Q: How does a binder cover an exposed β-sheet whose greasy side chains are bordered by charges and free backbone groups? The target is the cupin type-2 domain of Rhodospirillum rubrum 1-methylthio-D-xylulose 5-phosphate methylsulfurylase.

Target: YFEVGPGGHSTLERHQHAHGVMILKGRGHAMVGRAVSAVAPYDLVTIPGWSWHQFRAPADEALGFLCM

Starting 94-residue minibinder: SSMSAEEMAEAMVEEIKKVAEERGEDKPQLKKGAKVLEKMKPSFVKVLEGGEEAAEEIKEEDEEVEIVIKDGVPIIKPGEELLEKVEKEMEEES

Computed backbone of the complex, before any changes:
Amino acid sequence: YFEVGPGGHSTLERHQHAHGVMILKGRGHAMVGRAVSAVAPYDLVTIPGWSWHQFRAPADEALGFLCM
Amino acid sequence: SSMSAEEMAEAMVEEIKKVAEERGEDKPQLKKGAKVLEKMKPSFVKVLEGGEEAAEEIKEEDEEVEIVIKDGVPIIKPGEELLEKVEKEMEEES
Repeated sequence: YFEVGPGGHSTLERHQHAHGVMILKGRGHAMVGRAVSAVAPYDLVTIPGWSWHQFRAPADEALGFLCM
Repeated sequence: SSMSAEEMAEAMVEEIKKVAEERGEDKPQLKKGAKVLEKMKPSFVKVLEGGEEAAEEIKEEDEEVEIVIKDGVPIIKPGEELLEKVEKEMEEES
């Protein structure tokens, strides 16, 4: 479980294995490959293997999520 | 190590429950997350295994989840009815 502080972001990464991510706290944006989508609590993001991904918190709110 | 989609979904539910027990202020919100994931697990497994094509099929057939696909990337969102069911279950447990 990770939290990104207000105005922050996770490291831009890719991994061999597919990932599941559940948003658990706050709102923000998910970048997966070339797609940028708004995310909200309890959204499930599916990330294919070897896809670049990053999560961003807005300026006024933290973003908490589980990545597996 | 490699996991099946079902193993990943189950591991995610258990990890959310574990984190919920470790966190005081966020505990109810994290417990809700585990329950929501339990209900969305079949759709999540299908999308993990089948990608965009599976997501398009669920988008037309499943009313408890909402599927948003952007540039071929699916996001599975809990519908309002699903969230209401979870809230009622949590109230009955307290």

A: Its first two helices cover target M22, L24, L44, L66 and M68, while its second strand pairs with the target backbone at L44. All structures and outcomes here are computed, not measured.

Q: How would S1->Y + V36->Q + V73->M change engagement? S1 grazes target H17, helical V36 touches target M22 and Y42, and strand residue V73 meets target V32 and A35.

A: Predicted engagement weakens greatly. M73 reaches further, but Q36 loses target M22, suggesting that an amide suits this greasy patch poorly.

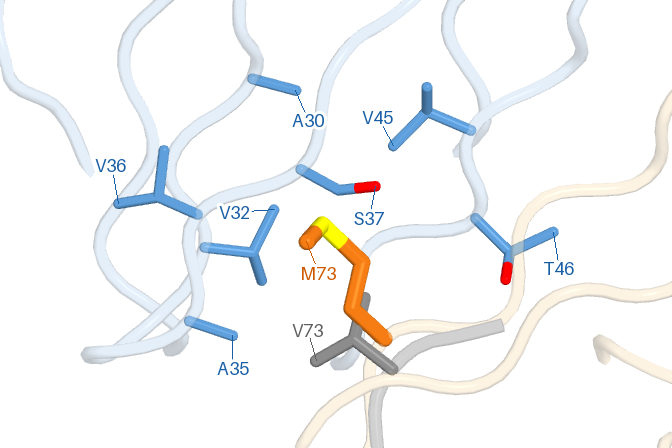
V73->M near target V32, A35 and V45, with the old side chain gray, the new orange and target residues blue. Each close-up shows one of several predicted models, with close polar atoms joined by dashes; the discussion ignores those that don't recur across predictions.

Q: Is Q29->I + L48->S + K70->T + I76->F an improvement? Q29, K70 and I76 hydrogen-bond to the target backbone at L24, V36 and L44 respectively; L48 touches target T46.

A: No, a large predicted regression. No reliable pose emerges, so lost side-chain hydrogen bonds are only a possible cause.

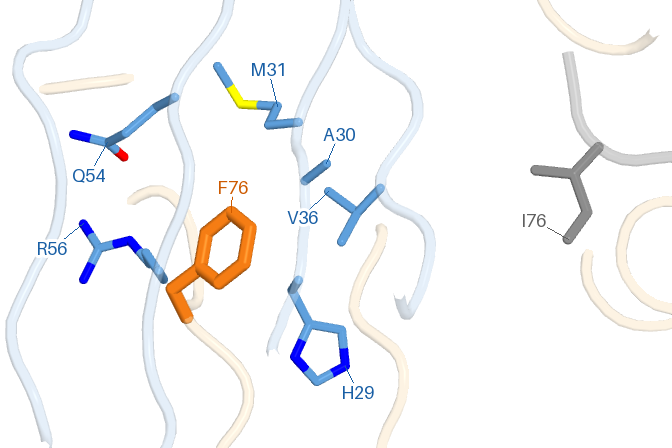
I76->F near target M31, V36 and Q54, with the old binder overlaid on the new pose.

Q: With M12->Y + V73->S + I75->W, would binding strengthen? First-helix M12 covers target G20, V21, L66 and M68; V73 meets target V32 and A35, and I75 target D43 and V45.

A: No, it is predicted to weaken. Y12 and S73 add hydrogen bonds and W75 spreads widely, but V19 and R23 lose target Y1. The bulky rings may displace the binder.

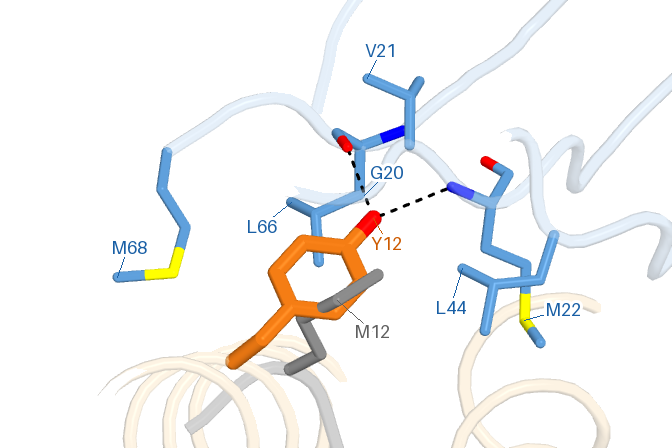
M12->Y beside target G20, M22, L66 and M68.

Q: Does E60->K + K77->R + E87->Q do anything? Only K77, on the second strand, touches the target, forming a salt bridge with its D43.

A: Yes, predicted binding strengthens slightly, and this becomes the working design. R77 keeps the bridge and adds a hydrogen bond to target A38's backbone. Its branched guanidinium may help, though the mutations are not separated.

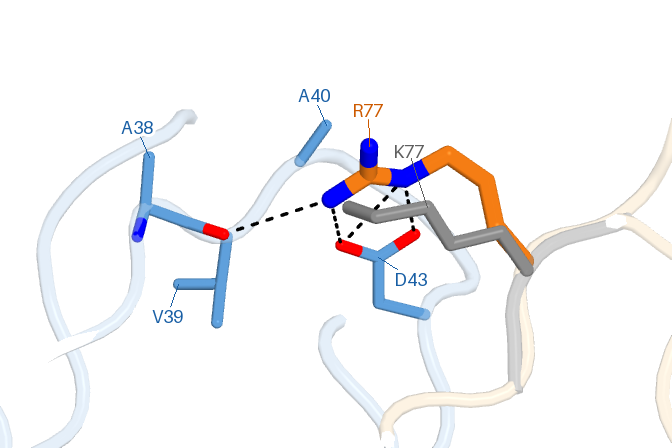
K77->R beside target A38 and D43.

Q: What is the consequence of E56->K + I67->V + E81->K, all at positions without steady target contact?

A: Essentially unaltered predicted binding, so these are not kept. The replacements also stay clear of the target, which probably explains it.

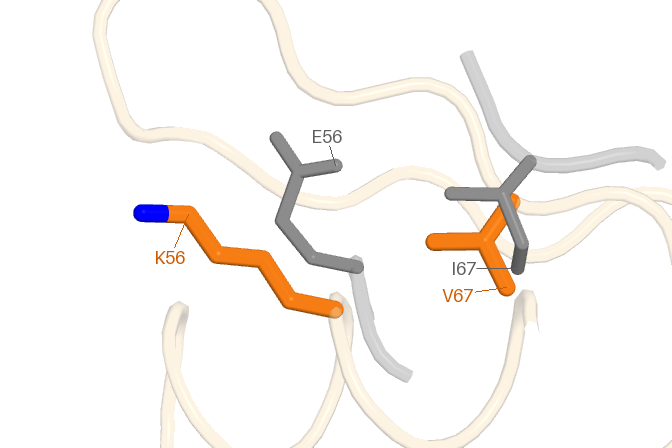
E56->K and I67->V, with no target residue nearby.

Q: How would S2->N + E38->K + I67->V + E81->K change engagement? None of the original residues holds the target.

A: It weakens modelled engagement. N2 hydrogen-bonds to target H17, but K70 and R77 lose their bonds to the target backbone, perhaps a poor trade.

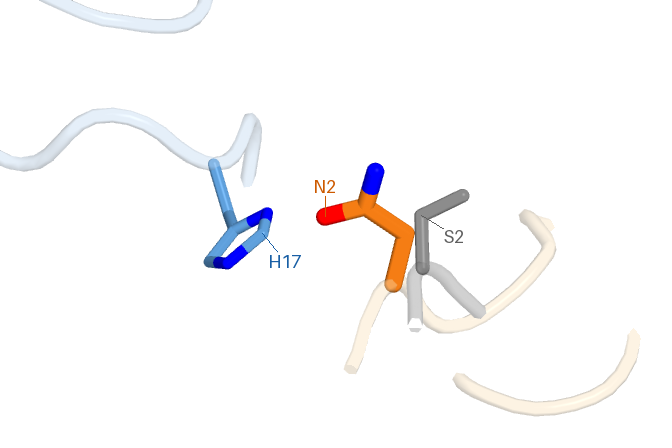
S2->N beside target H17.

Q: Does A11->T + M12->R + K32->F + L37->W improve binding? A11 grazes target M68 beside M12's patch; on the second helix, K32 touches target Y42, and L37 target M22 and L44.

A: No, the prediction is far worse. F32 keeps target Y42 and W37 trades target M22 for M68, while R12 retains only target M68. A charge probably fits this nonpolar patch badly.

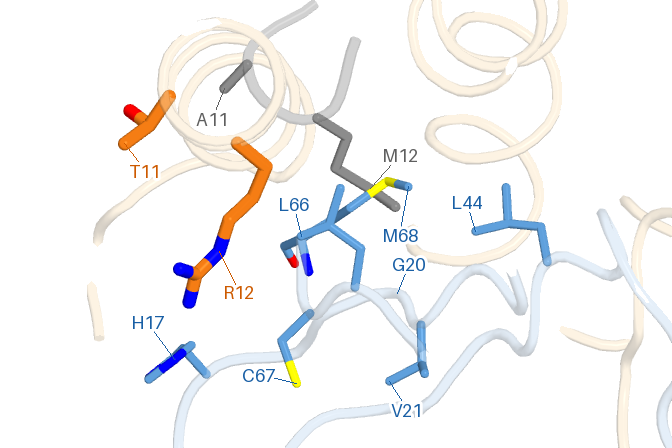
M12->R and A11->T near target G20, L66 and M68.

Q: If the binder carried S2->N + E6->V + I58->V, all outside the interface, would binding strengthen?

A: No, it is expected to stay about the same, and the working design stands. None of the new side chains settles on the target.

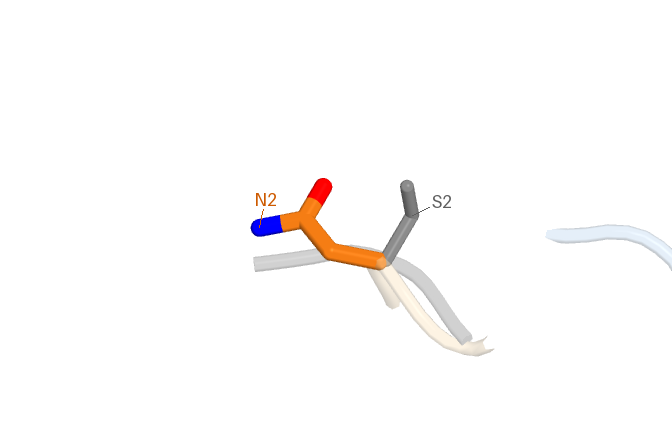
S2->N, with no target residue nearby.

Q: Does A11->K + M12->V + L48->Y + I75->H affect binding? A11 and M12 face the patch around target M68, L48 touches target T46, and I75 target D43.

A: Yes, predicted binding weakens sharply. The pose is too uncertain to read, though short, β-branched valine plausibly cannot replace methionine's reach.

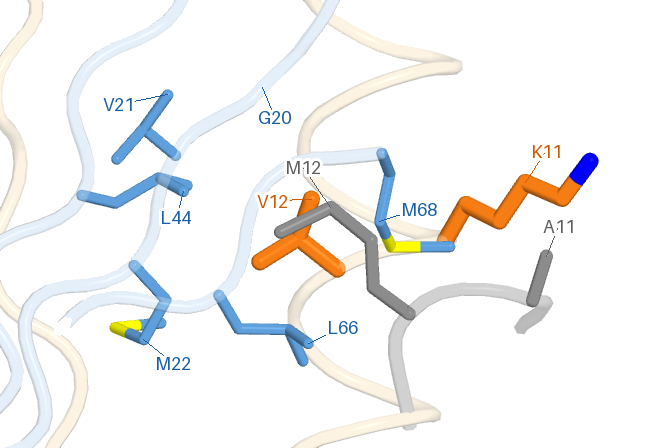
M12->V and A11->K near target G20, L66 and M68.

Q: What follows from M12->L + R23->Y + L30->V? M12 spans its patch, loop residue R23 touches target Y1 and pairs with target E3, and L30 meets target Y1 and L24.

A: Greatly reduced predicted binding. L12 loses target V21 and L66, Y23 cannot form the salt bridge, and V30 loses target L24. Even conservative swaps may leave packing gaps.

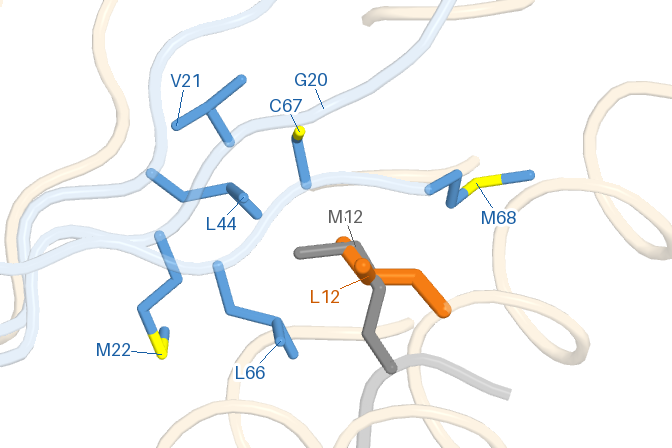
M12->L near target G20, V21, L66 and M68.

Q: How would S2->N + E80->K + E81->K change engagement? Neither S2 nor these fourth-helix glutamates steadily contact the target.

A: It strengthens predicted engagement, giving the new working design. The replacements make no steady contact either, although M8 and L48 now reach target H19. Altered overall charge might help, but the contacts offer no clear explanation.

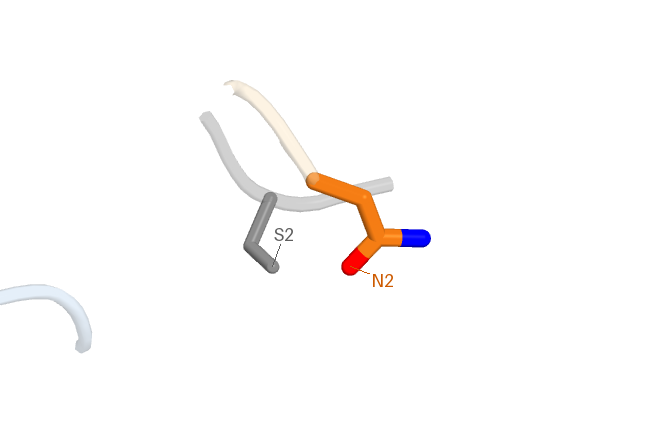
S2->N, with no target residue in range.

Q: Is V13->I + R77->K + V86->A + Q87->E an improvement? Only R77 makes contact, pairing with target D43.

A: No, a predicted regression. K77 keeps that salt bridge, so local contacts do not explain it; elsewhere, E15 loses target M68 and R23 loses target Y1.

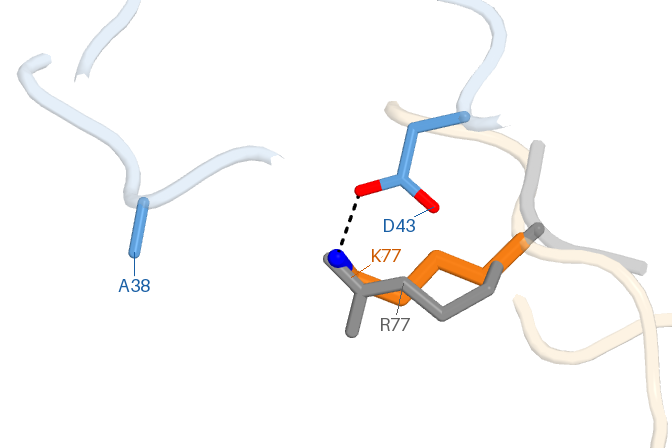
R77->K beside target A38 and D43.

Q: Would E10->D + K31->L + R77->K + E92->K strengthen binding? Again, only R77 engages the target, at its D43.

A: No, it is expected to weaken. The bridge survives, but M12 loses target L66 and V19 loses target Y1, suggesting a shifted first helix.

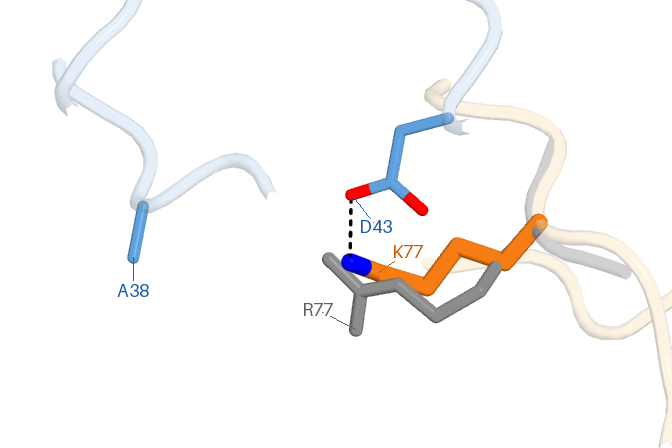
R77->K with target A38 and D43.

Q: Does A9->V + I16->V + R77->K do anything? A9 has no steady contact, I16 rests on target L24 and L66, and R77 pairs with target D43.

A: Yes, it weakens predicted binding. The shorter V16 loses target L66, while K77 keeps the bridge. Each return to lysine fares worse, which points toward arginine, although other mutations always accompany it.

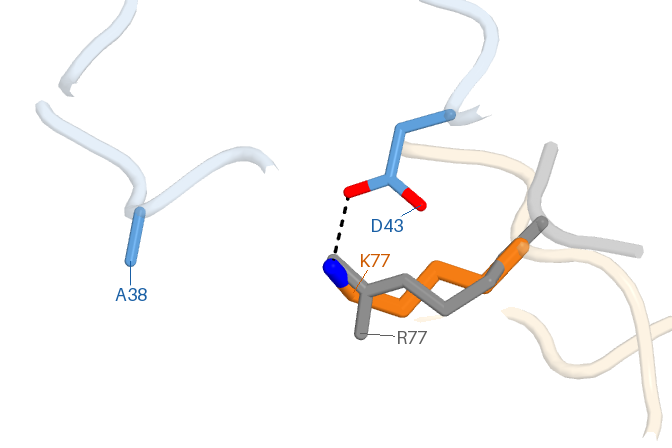
R77->K near target A38 and D43.

Q: What about R23->K + V36->F + K70->Y + P74->V? R23 pairs with target E3, V36 touches target M22 and Y42, and K70 and P74 hydrogen-bond to target V36 and T46 respectively.

A: Reduced predicted binding. V74 preserves the backbone bonds, but K23 loses the salt bridge, F36 loses target M22, and Y70 loses the hydrogen bond. Any of these could contribute.

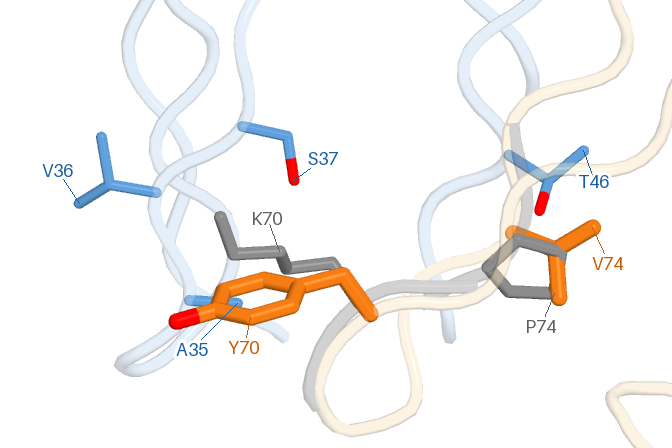
P74->V and K70->Y near target A35, V36 and T46.

Q: How would E63->K + L82->I + E92->A change engagement? These loop and fourth-helix positions lie off the interface.

A: Computed engagement is about unchanged, so they are not kept. The new residues also lack steady contacts, and added positive charge evidently does not always help.

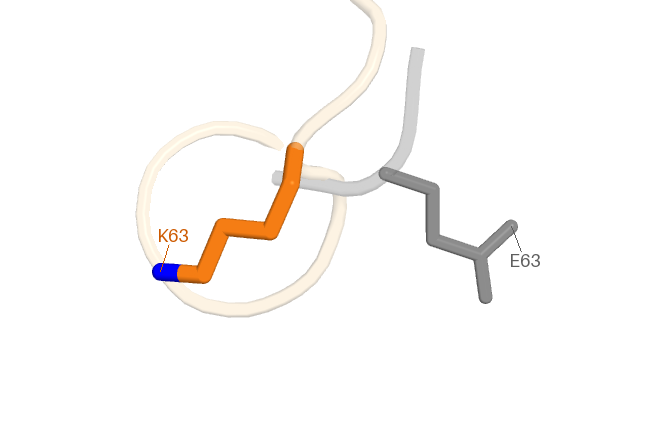
E63->K, with no target residue nearby.

Q: Does V19->I + K32->W + V73->W + P74->E improve binding? V19 touches target Y1, K32 target Y42, V73 target V32 and A35, and P74's backbone target T46.

A: No, a large predicted regression. W73 spreads across the sheet and E74 adds a bond to target T46, yet I19 only brushes target Y1 and R23 loses target Y1 and E3. Bulk at one edge may lift the other.

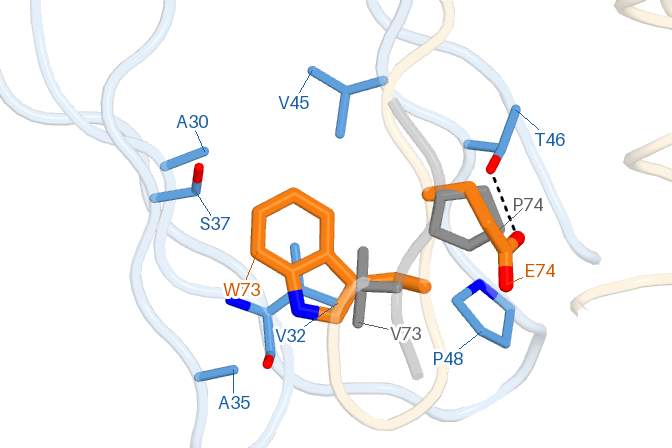
V73->W and P74->E near target V32, A35 and T46.

Q: Would G24->P + I58->V + E63->K + I67->V strengthen binding? None has steady target contact; G24 begins the second helix.

A: Yes, slightly in the prediction, and this becomes the working design. The replacements stay off the target, while M8 and A11 gain target M68. Proline may stiffen the helix start, but its effect is not isolated.

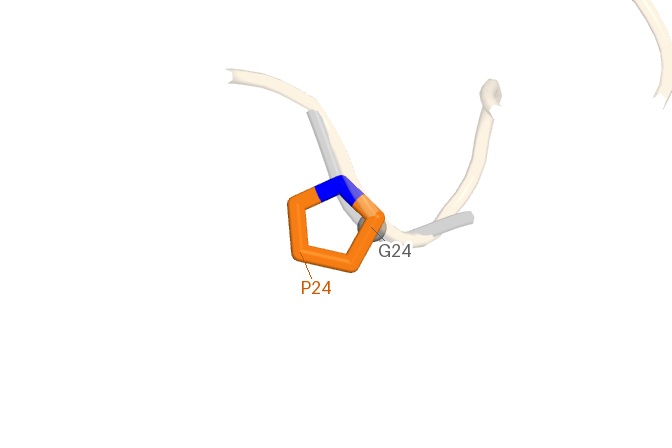
G24->P, with no target residue nearby.

Q: Does Q29->H + G33->A + K70->E change anything? Q29 hydrogen-bonds to target L24 and Y42, G33 skims target M22, L24 and Y42, and K70 bonds to target V36's backbone.

A: Yes, predicted binding weakens. H29 still bonds to both partners and A33 settles against target M22 and Y42, but E70 loses the backbone bond, probably because a carboxylate cannot replace lysine as a donor.

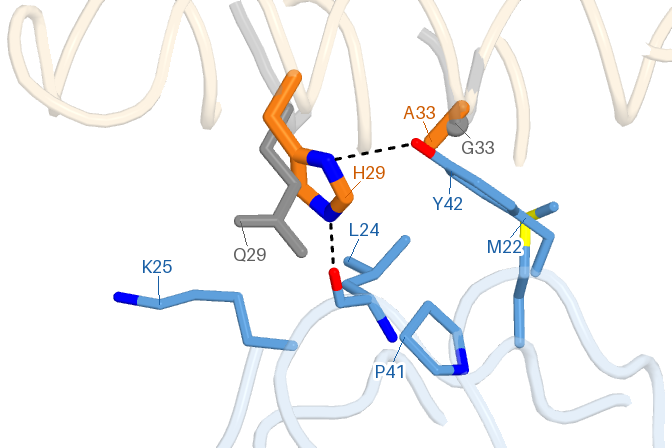
Q29->H and G33->A near target M22, L24 and Y42.

Q: Which design is best overall?

A: The one carrying S2->N + G24->P + I58->V + E60->K + E63->K + I67->V + K77->R + E80->K + E81->K + E87->Q, predicted to bind far better than the start.

Its sequence: SNMSAEEMAEAMVEEIKKVAEERPEDKPQLKKGAKVLEKMKPSFVKVLEGGEEAAEEVKKEDKEVEVVIKDGVPIIRPGKKLLEKVQKEMEEES

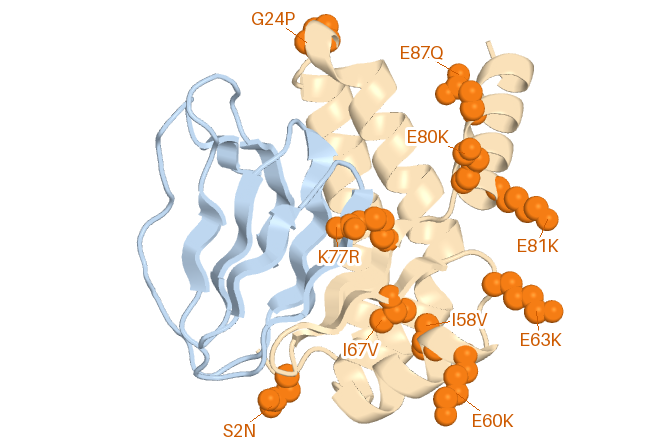
The final complex, with the target pale blue, the binder pale orange and mutated side chains as orange spheres.

Q: What does this target want from a binder?

A: The predictions favor fitted nonpolar side chains across the sheet: flexible M12 over target G20, V21, L66 and M68, I16 and L30 on target L24, V36 and L37 on target M22, and compact V73 by target V32. Around them, they favor R23 pairing with target E3, arginine at 77 by target D43, donors at 29 and 70 for the target backbone, and strand pairing through I76.

They disfavor designs that replace M12, enlarge 73 or 75, or put an amide or ring at 36, even when contacts multiply. The favored designs preserve the nonpolar interface and mostly change residues outside it. Since the mutations always come in groups, each single-position preference remains an inference.